The target was a MORN repeat variant from Flavobacteriaceae.

Target sequence: MQQMPIQQHQFYIPTIKDTHEKFDIDRFQKNVKNERTIIEENNTIIEQIYFGGLLSHKEIIYYKNSPFRIIKLFYNNGNIQRKSVFFNYGNKGIEKGIWYEYDKEGKLIKETNYDEGYAFTWDDVLNYCVSNNIPITLGYQTTSTYDTSIERMHSKEFKRNVWKITYPDPTGVGTGKGFPLEVKILDGNTGKVLDTQKGGVLEPREN

Starting nanobody, numbered sequentially along the chain: QVQLQESGGGLVQAGGSLRLSCAASGNIYSLGYMGWYRQAPGKEREFVAAIINVGQTIYADSVKGRFTISRDNAKNTVYLQMNSLKPEDTAVYYCASNFGRYWGQGTQVTVSS

The two are predicted to dock like this:
Amino acid sequence: MQQMPIQQHQFYIPTIKDTHEKFDIDRFQKNVKNERTIIEENNTIIEQIYFGGLLSHKEIIYYKNSPFRIIKLFYNNGNIQRKSVFFNYGNKGIEKGIWYEYDKEGKLIKETNYDEGYAFTWDDVLNYCVSNNIPITLGYQTTSTYDTSIERMHSKEFKRNVWKITYPDPTGVGTGKGFPLEVKILDGNTGKVLDTQKGGVLEPREN
Amino acid sequence: QVQLQESGGGLVQAGGSLRLSCAASGNIYSLGYMGWYRQAPGKEREFVAAIINVGQTIYADSVKGRFTISRDNAKNTVYLQMNSLKPEDTAVYYCASNFGRYWGQGTQVTVSS
Repeated sequence: MQQMPIQQHQFYIPTIKDTHEKFDIDRFQKNVKNERTIIEENNTIIEQIYFGGLLSHKEIIYYKNSPFRIIKLFYNNGNIQRKSVFFNYGNKGIEKGIWYEYDKEGKLIKETNYDEGYAFTWDDVLNYCVSNNIPITLGYQTTSTYDTSIERMHSKEFKRNVWKITYPDPTGVGTGKGFPLEVKILDGNTGKVLDTQKGGVLEPREN
Repeated sequence: QVQLQESGGGLVQAGGSLRLSCAASGNIYSLGYMGWYRQAPGKEREFVAAIINVGQTIYADSVKGRFTISRDNAKNTVYLQMNSLKPEDTAVYYCASNFGRYWGQGTQVTVSS
């Protein structure tokens, strides 16, 4: 079976750098409501959250045309502890790129490359999604059970690193039983489709 | 949290055109998936067209080449331009976001022979 022609995605891909940062605790305290502050800028929304302890503040940066978020954790003295990029739908985050960790004095102490072992890159996966009409949730939105999930893992079945994409059929029609879904398993280095799983449904949640 | 309002329906002769609009309001930042669905009397609701991601379009075979979906992100509005209308296009047309997480109230399109 031939794959569709490859299309280049046009998502914005945020980047982070290994530079030191300091959280403006005083500004947060002046603007906080219920331990949160929302800052809206042109194409971004910045959510700042207080939760106490050694790692006292978290900052999440959302981008209008991106499925990725920047997440920063700060020590209670305001110094950056960790900078990271996530592909994230609420509590189902998956890492992107190189993450940076710092000690409480601001010294870079660790870099972790979460893309290591995946020659079929995030850009390749997103191009695959666009080429195959797989919808990608963007921006600052409440997480939905109908959001596309992208995961990566070492598969014991295929004995290799894989990408797993679980998504709603964009031409499907939801019913009281749920919404049709499909799963694709891609080779982590080549992007070859190793498996396609159909027949599942994404169930609606009742309030 | 999100409200969708369709407009632009009506009565039109076969071969004619209509343009449907779907305005989104409420607690939204970006519209990643917007779709048009339709339901004729006595039939199940069916997919018509969708605009996904940053502007990619998808059409049902029955409307491909005749209908065009488009989006104005500044106005949070999605459009369905329907050309070369046929009597079998007669239906209530619904706008939906996020695969039917949010639905509009629908707008009637009637195509007479």

All structures and effects on binding here were a prediction model's estimates, and none was measured.

The first variant, Q56Y+I58Y, changed CDR2, where Gln56 hydrogen-bonded to the target's Asn133 and Val130 backbone, and Ile58 lay against target Asn133 and Pro170. Were the binder to take on this pair, the predicted result would be a large loss of binding. No reliable pose emerged. The tyrosines may have crowded Asn133, though neither could be blamed alone.

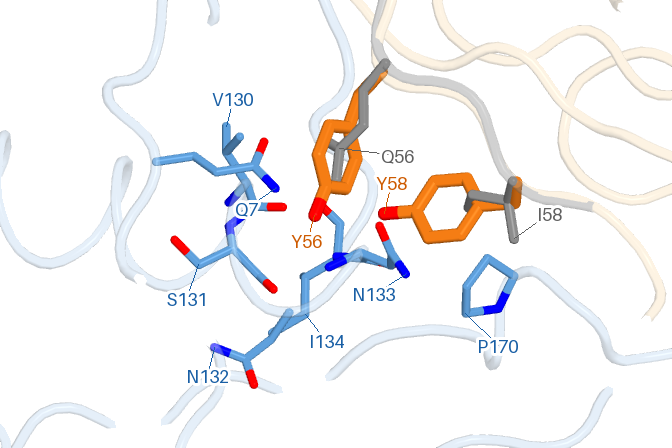
Q56Y+I58Y laid onto the earlier pose, with old side chains gray, new ones orange and target residues, including Val130, Asn133 and Pro170, blue. Dashes in these pictures mark polar contacts in a single prediction; only those that persist from model to model count as bonds in the text.

I52V+Q56L shortened Ile52, a CDR2 residue resting on target Asn133, and again replaced the Gln56 amide. In predicted binding, it was far inferior to the current lead, still the starting design. The binder could not be placed with confidence. A leucine side chain cannot hydrogen-bond, so giving up the polar contacts of Gln56 was a plausible cost.

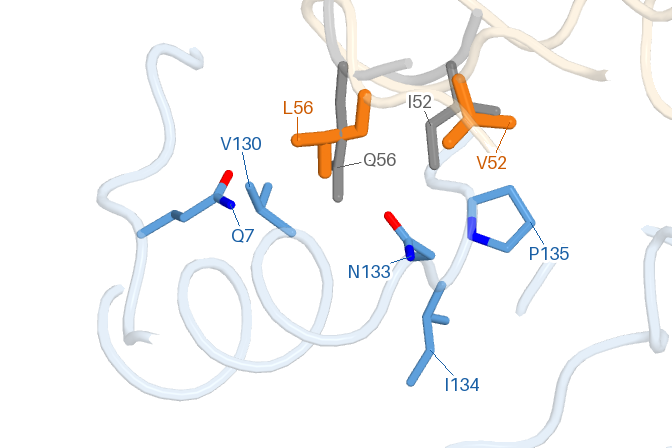
I52V+Q56L beside target Val130, Asn133 and Pro135.

I52N+N53L altered Ile52 together with Asn53, which touched target Phe11 and hydrogen-bonded to the backbone of target Ile134 and Ile136. The variant showed much poorer computed binding. In a shifted pose, Asn52 only grazed target Leu138, Leu53 found no lasting partner, and the binder's Tyr33 and Gln56 lost their hydrogen bonds. Reversing the order of nonpolar and polar side chains apparently unseated CDR2.

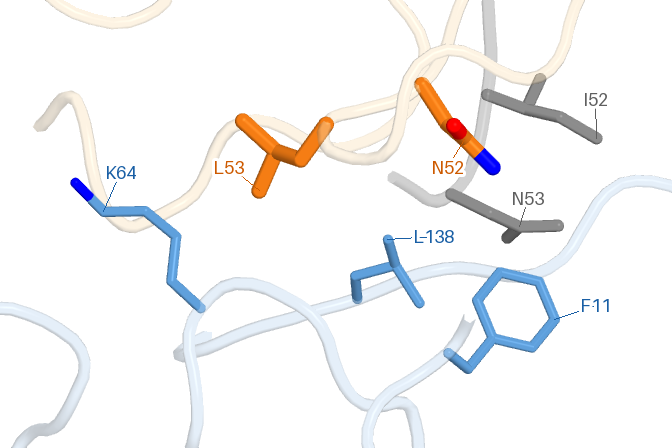
I52N+N53L near target Phe11 and Leu138, with the old binder laid onto the new pose.

I52M+N98W replaced Ile52, against target Asn133, and Asn98 of CDR3, which brushed target Gln141 and Tyr146. Adopting both would be expected to weaken binding severely. There was no dependable pose to explain why, although tryptophan may have needed more room than this position offered.

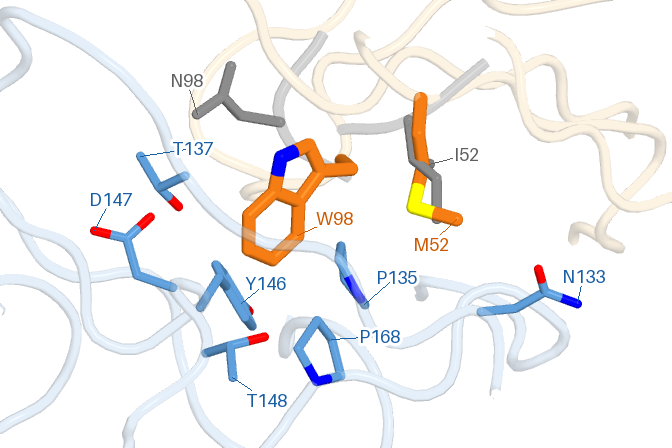
I52M+N98W with target Asn133, Pro135, Tyr146 and Asp147.

F99Y+R101E lay within CDR3. Phe99 nestled among the target's Pro135, Tyr146, Pro168, Pro170 and Phe179, while Arg101 skimmed its Thr142 to Ser144 stretch. In modelled binding, the variant was about on par with the current lead, which stayed. Tyr99 kept those ring contacts except Pro170, Glu101 met target Thr145, and CDR1 picked up target Thr142. In this combination, an added hydroxyl and a reversed charge both seemed tolerable.

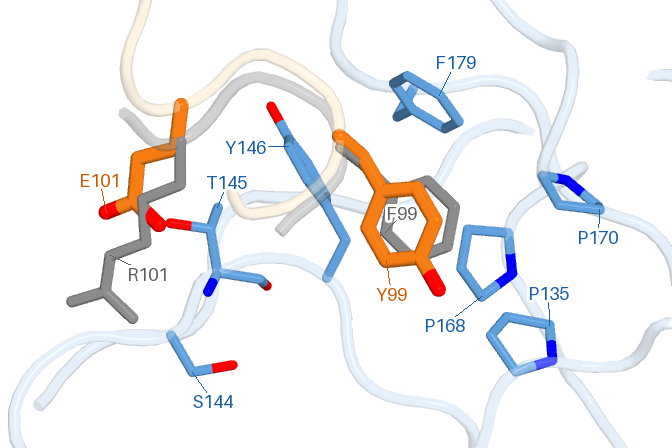
F99Y+R101E among target Pro135, Thr145, Tyr146, Pro168 and Phe179.

I52F+V54T enlarged Ile52, beside target Asn133, and introduced a hydroxyl at Val54, a CDR2 residue touching target Gln10 and Phe11. The variant showed poorer predicted binding. Phe52 added target Pro135 and Thr54 kept Phe11, but Asn53 between them lost both its Phe11 contact and its hydrogen bonds to the target backbone. The extra packing probably did not repay the disturbance next door.

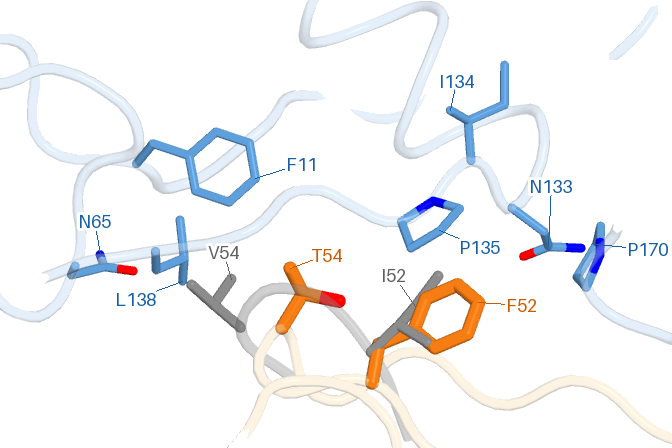
I52F+V54T beside target Phe11, Asn133 and Pro135.

V54N+F99L put an amide where Val54 met target Gln10 and Phe11, and removed the Phe99 ring from the target's cluster of prolines and aromatics. Had the binder taken these on, the computed result would have been a steep fall in binding. No pose was trustworthy. Either edit could have thinned the nonpolar packing, and their effects could not be separated.

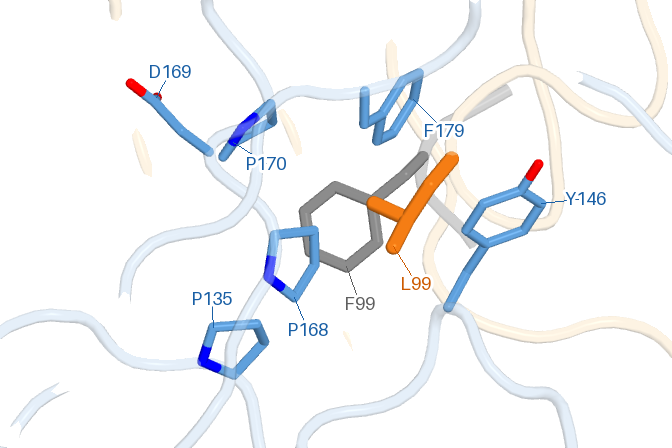
F99L among target Pro135, Tyr146, Pro168, Pro170 and Phe179.

I58F+R101P changed Ile58, on target Asn133 and Pro170, and the lightly engaged Arg101 near target Thr143. In expected binding, this left the binder well below the current lead. It had no convincing placement, so I could only suspect excess bulk at position 58 or a proline restricting the CDR3 backbone.

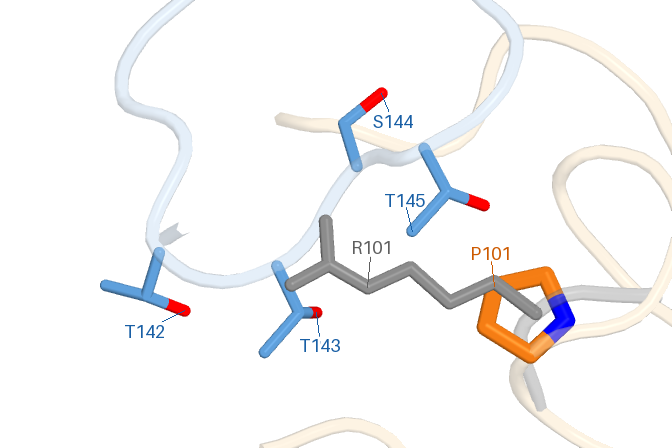
R101P alongside target Thr142 through Thr145.

Y29R+V54N paired the same Val54 edit, near target Phe11, with one in CDR1. There Tyr29 hydrogen-bonded to the backbone of target Asn43, Thr44 and Lys64 and lay against neighbours including Ile45, Tyr63 and Tyr140. The variant showed far poorer modelled binding, and its pose was uncertain. Both variants carrying Asn54 had now fared badly, hinting that this position preferred a nonpolar group, though each also lost an aromatic ring.

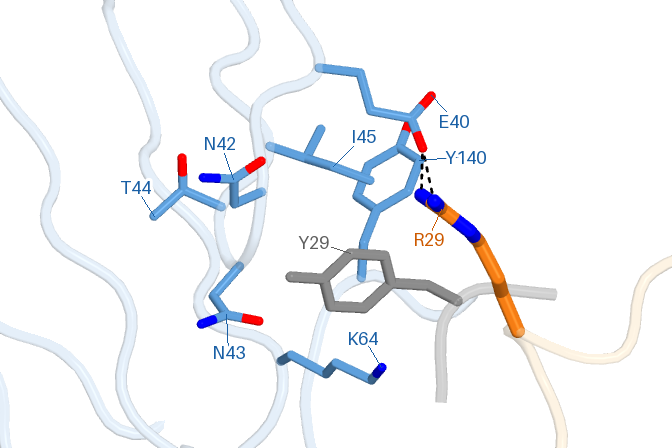
Y29R near target Glu40, Ile45, Lys64 and Tyr140.

S30D+Q56R introduced charges at Ser30 of CDR1, which hydrogen-bonded with target Lys64 and Gln141, and at Gln56, the partner of target Val130 and Asn133. With these edits, the binder would be predicted to bind much more weakly. No clear binding mode appeared. Arginine may have been too long to reproduce the glutamine's bonds, and aspartate is costly to bury.

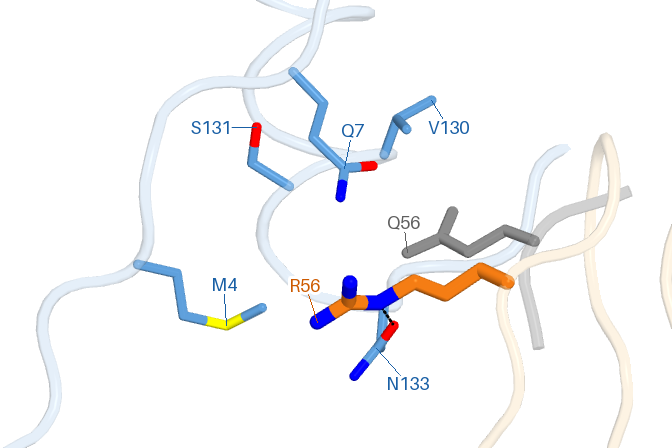
Q56R near target Gln7, Val130 and Asn133.

L31F+V54F placed rings at Leu31 in CDR1, which had no stable target contact, and at Val54, on target Gln10 and Phe11. In predicted binding, the variant was superior, and it became the current lead. Phe54 kept the valine's partners and reached target Asn65 and Leu138, whereas Phe31 merely brushed Leu138. The binder's Asn98 and Arg101 gained hydrogen bonds to target Thr143 and Ser144 respectively, while Ser30 lost its bond to target Gln141. Broader packing by Phe54 seemed the likeliest contribution, although it was not tested alone.

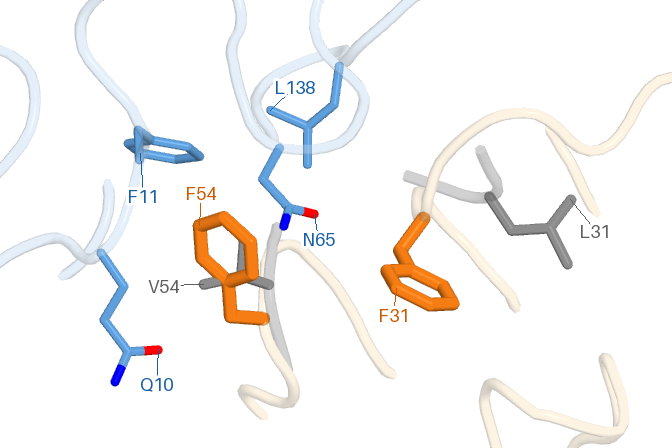
L31F+V54F with target Gln10, Phe11, Asn65 and Leu138.

On that background, N53W+N98L removed the amides of Asn53, bonded to the backbone of target Ile134 and Ile136, and Asn98, bonded to target Thr143 and touching Thr145. The variant showed much poorer computed binding and no credible pose. Both sites plausibly suited a small polar side chain better than a larger hydrophobic one.

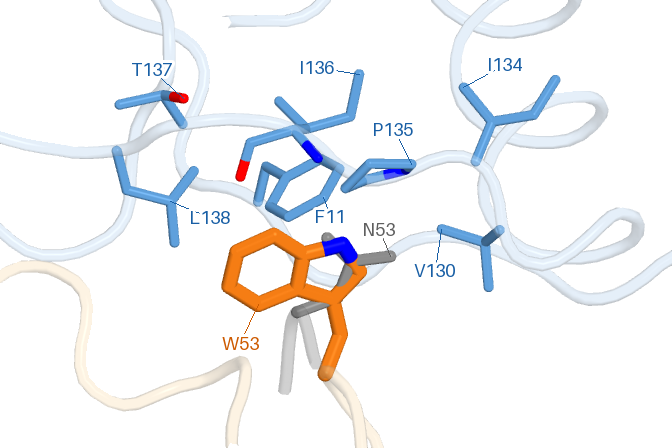
N53W among target Phe11, Ile134, Ile136 and Leu138.

Y29I+I58M changed Tyr29, now lying on target Glu40, Ile45 and Tyr140, and Ile58, still on target Asn133 and Pro170. Were the binder to carry both, the expected result would be weaker binding. Met58 kept the same partners, but Ile29 only grazed target Gln141, and CDR3 lost packing against target Thr143 and Thr145. That pointed tentatively to the missing tyrosine.

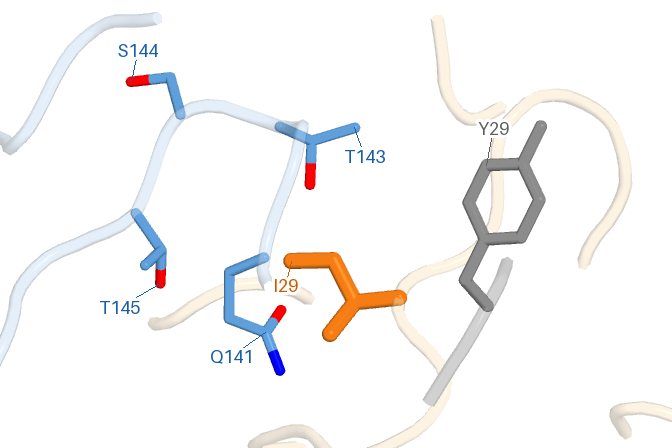
Y29I near target Gln141, Thr143 and Thr145, with the old binder laid onto the new pose.

F31I+F54L made both recently added rings aliphatic. Phe31 had been at the fringe of target Leu138, and Phe54 had covered target Gln10, Phe11, Asn65 and Leu138. In modelled binding, the variant roughly matched the current lead, so the phenylalanines stayed. Ile31 made no lasting contact, Leu54 retained only Gln10, and the binder's Tyr29 and Ile52 lost some packing. A new salt bridge from Arg101 to target Glu206 may have compensated.

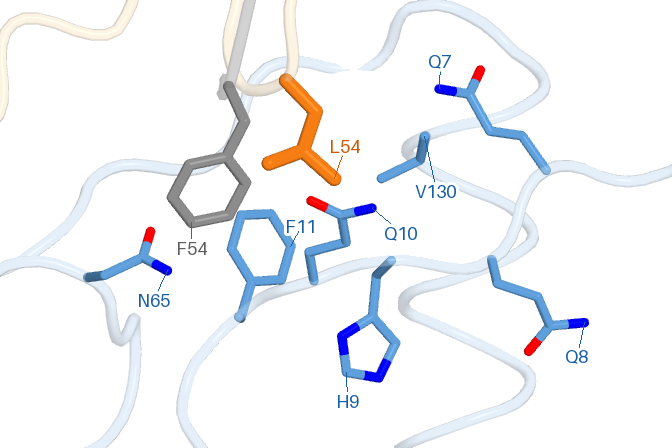
F54L near target Gln10, Phe11 and Asn65.

I52Y+N53L replaced Ile52, by then against target Asn133 and Pro135, and Asn53, with its bonds to the target's Ile134 and Ile136 backbone. The variant showed far poorer predicted binding, and its position on the target was unresolved. A bulky ring beside a lost amide may have spoiled the fit of CDR2, in keeping with earlier variants here.

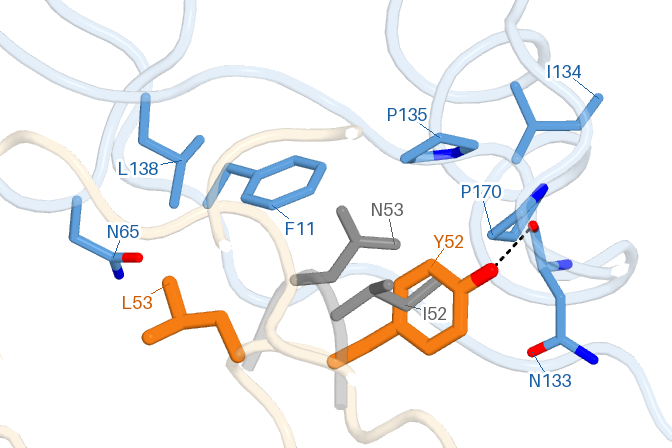
I52Y+N53L beside target Asn133, Ile134, Pro135 and Leu138.

I52L+Q56N moved the branch point of Ile52, on target Asn133 and Pro135, and shortened Gln56, bonded to target Val130 and Asn133. Taking on this pair was predicted to improve binding, and the variant became the current lead. Leu52 stayed on Asn133, while Asn56 preserved the glutamine's hydrogen bonds and added target Gln7. The binder's Asn53 and Phe54 gained packing on target Leu138 and Val130 respectively, although Asn53 lost its bond to Ile134 and Tyr29 came away from the target. Unlike tyrosine, leucine or arginine at position 56, asparagine kept the amide, and its shorter reach perhaps let CDR2 settle closer.

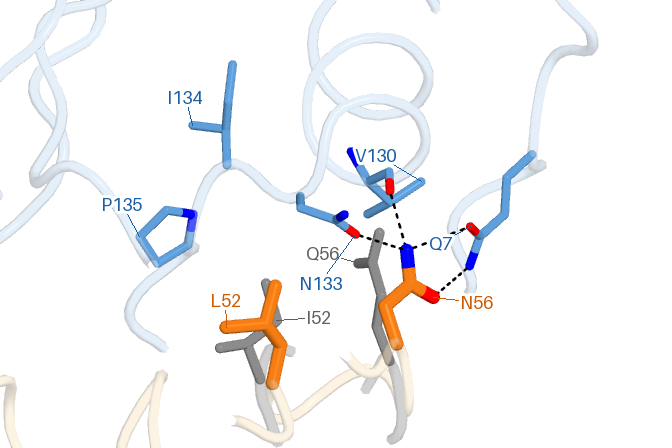
I52L+Q56N with target Gln7, Val130, Asn133 and Pro135.

Y29R+T57D changed Tyr29, now without a steady partner, and Thr57 of CDR2, in glancing contact with target Asn133. In computed binding, it was far inferior to the current lead. Yet Arg29 formed a salt bridge with target Glu40 and lay on Tyr140, while Asp57 held no stable contact. These contacts did not explain the loss.

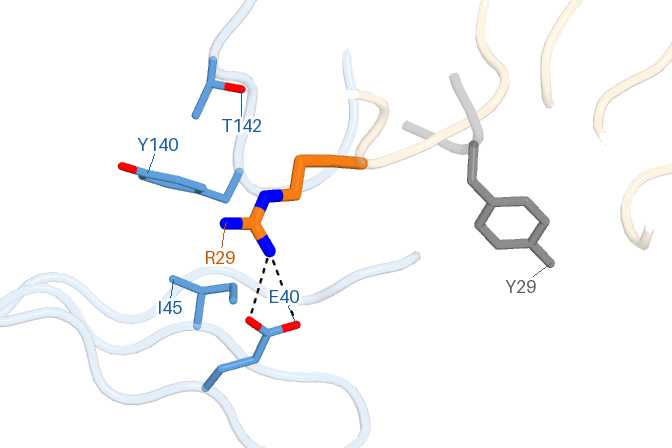
Y29R near target Glu40 and Tyr140, with the old binder laid onto the new pose.

Y33F+F99P removed the hydroxyl of Tyr33 in CDR1, which rested on target Pro170 and hydrogen-bonded to its backbone, and replaced Phe99, among target Pro135, Tyr146, Pro168 and Phe179. The variant showed better predicted binding and became the current lead. The pose shifted, with Phe33 now against target Pro135, Pro168, Pro170 and Phe179, and Pro99 against target Thr137 and Asp147. Framework Tyr37 switched its hydrogen bond from the backbone of target Gly172 to that of Pro170 and met Phe179, while framework Phe47 gained a Pro170 contact as Ile58 lost one. Phe33 appeared to inherit much of the role of Phe99, which might explain why losing that ring was tolerated here but not in V54N+F99L.

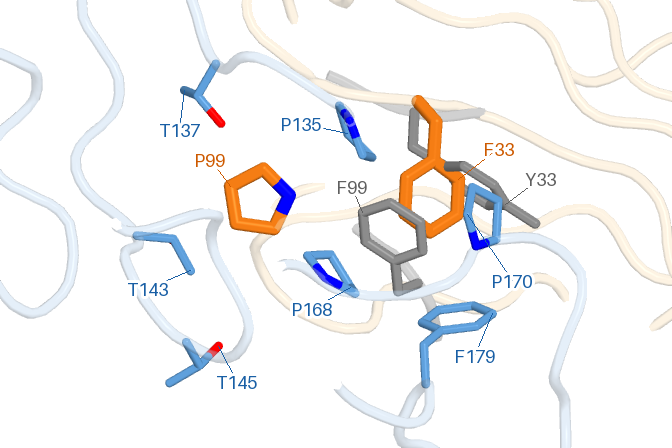
Y33F+F99P among target Pro135, Thr137, Pro168, Pro170 and Phe179, with the old binder laid onto the new pose.

The best design overall carried L31F+Y33F+I52L+V54F+Q56N+F99P. Its interface was confidently modelled, and it was predicted to bind far better than the start.

Final sequence: QVQLQESGGGLVQAGGSLRLSCAASGNIYSFGFMGWYRQAPGKEREFVAAILNFGNTIYADSVKGRFTISRDNAKNTVYLQMNSLKPEDTAVYYCASNPGRYWGQGTQVTVSS

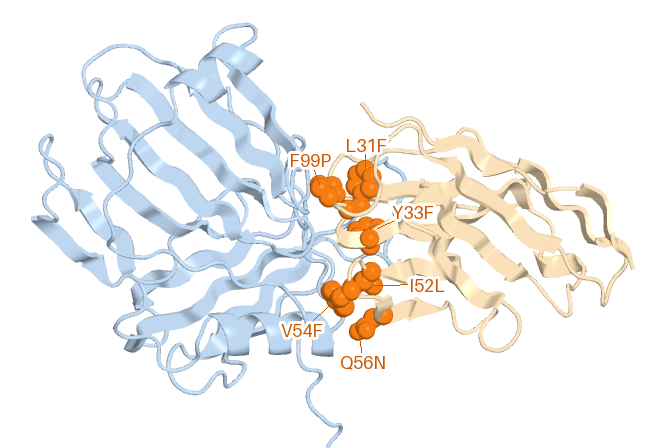
The whole final complex, with the target pale blue, the binder pale orange and side chains that differ from the start as orange spheres.

Taken together, the predictions favored nonpolar cover for two target patches, though paired edits left each individual preference an inference. The patch of Pro135, Pro168, Pro170 and Phe179 took an aromatic ring, finally the binder's Phe33 in combination with Pro99, supported by framework Tyr37, Phe47 and Trp103. The patch of Phe11, Val130, Ile134 and Ile136 took Phe54. Leucine had been tolerated at that position, whereas variants with threonine or asparagine fared worse.

Around target Asn133, the predictions favored branched aliphatic side chains, Leu52 and Ile58, and an amide at binder position 56, where asparagine bonded to target Gln7, Asn133 and the Val130 backbone. They also favored keeping the binder's Asn53 and Asn98, which ended against target Leu138 and the Tyr146 backbone respectively, while Gly100 and Arg101 hydrogen-bonded to target Thr145 and Tyr146. They argued against aromatics at binder positions 52, 56 and 58, hydrophobic replacements for the amides at 53, 56 and 98, and exchanging Tyr29 for arginine or isoleucine. No variant that introduced a charged side chain improved predicted binding, even when it made a new salt bridge.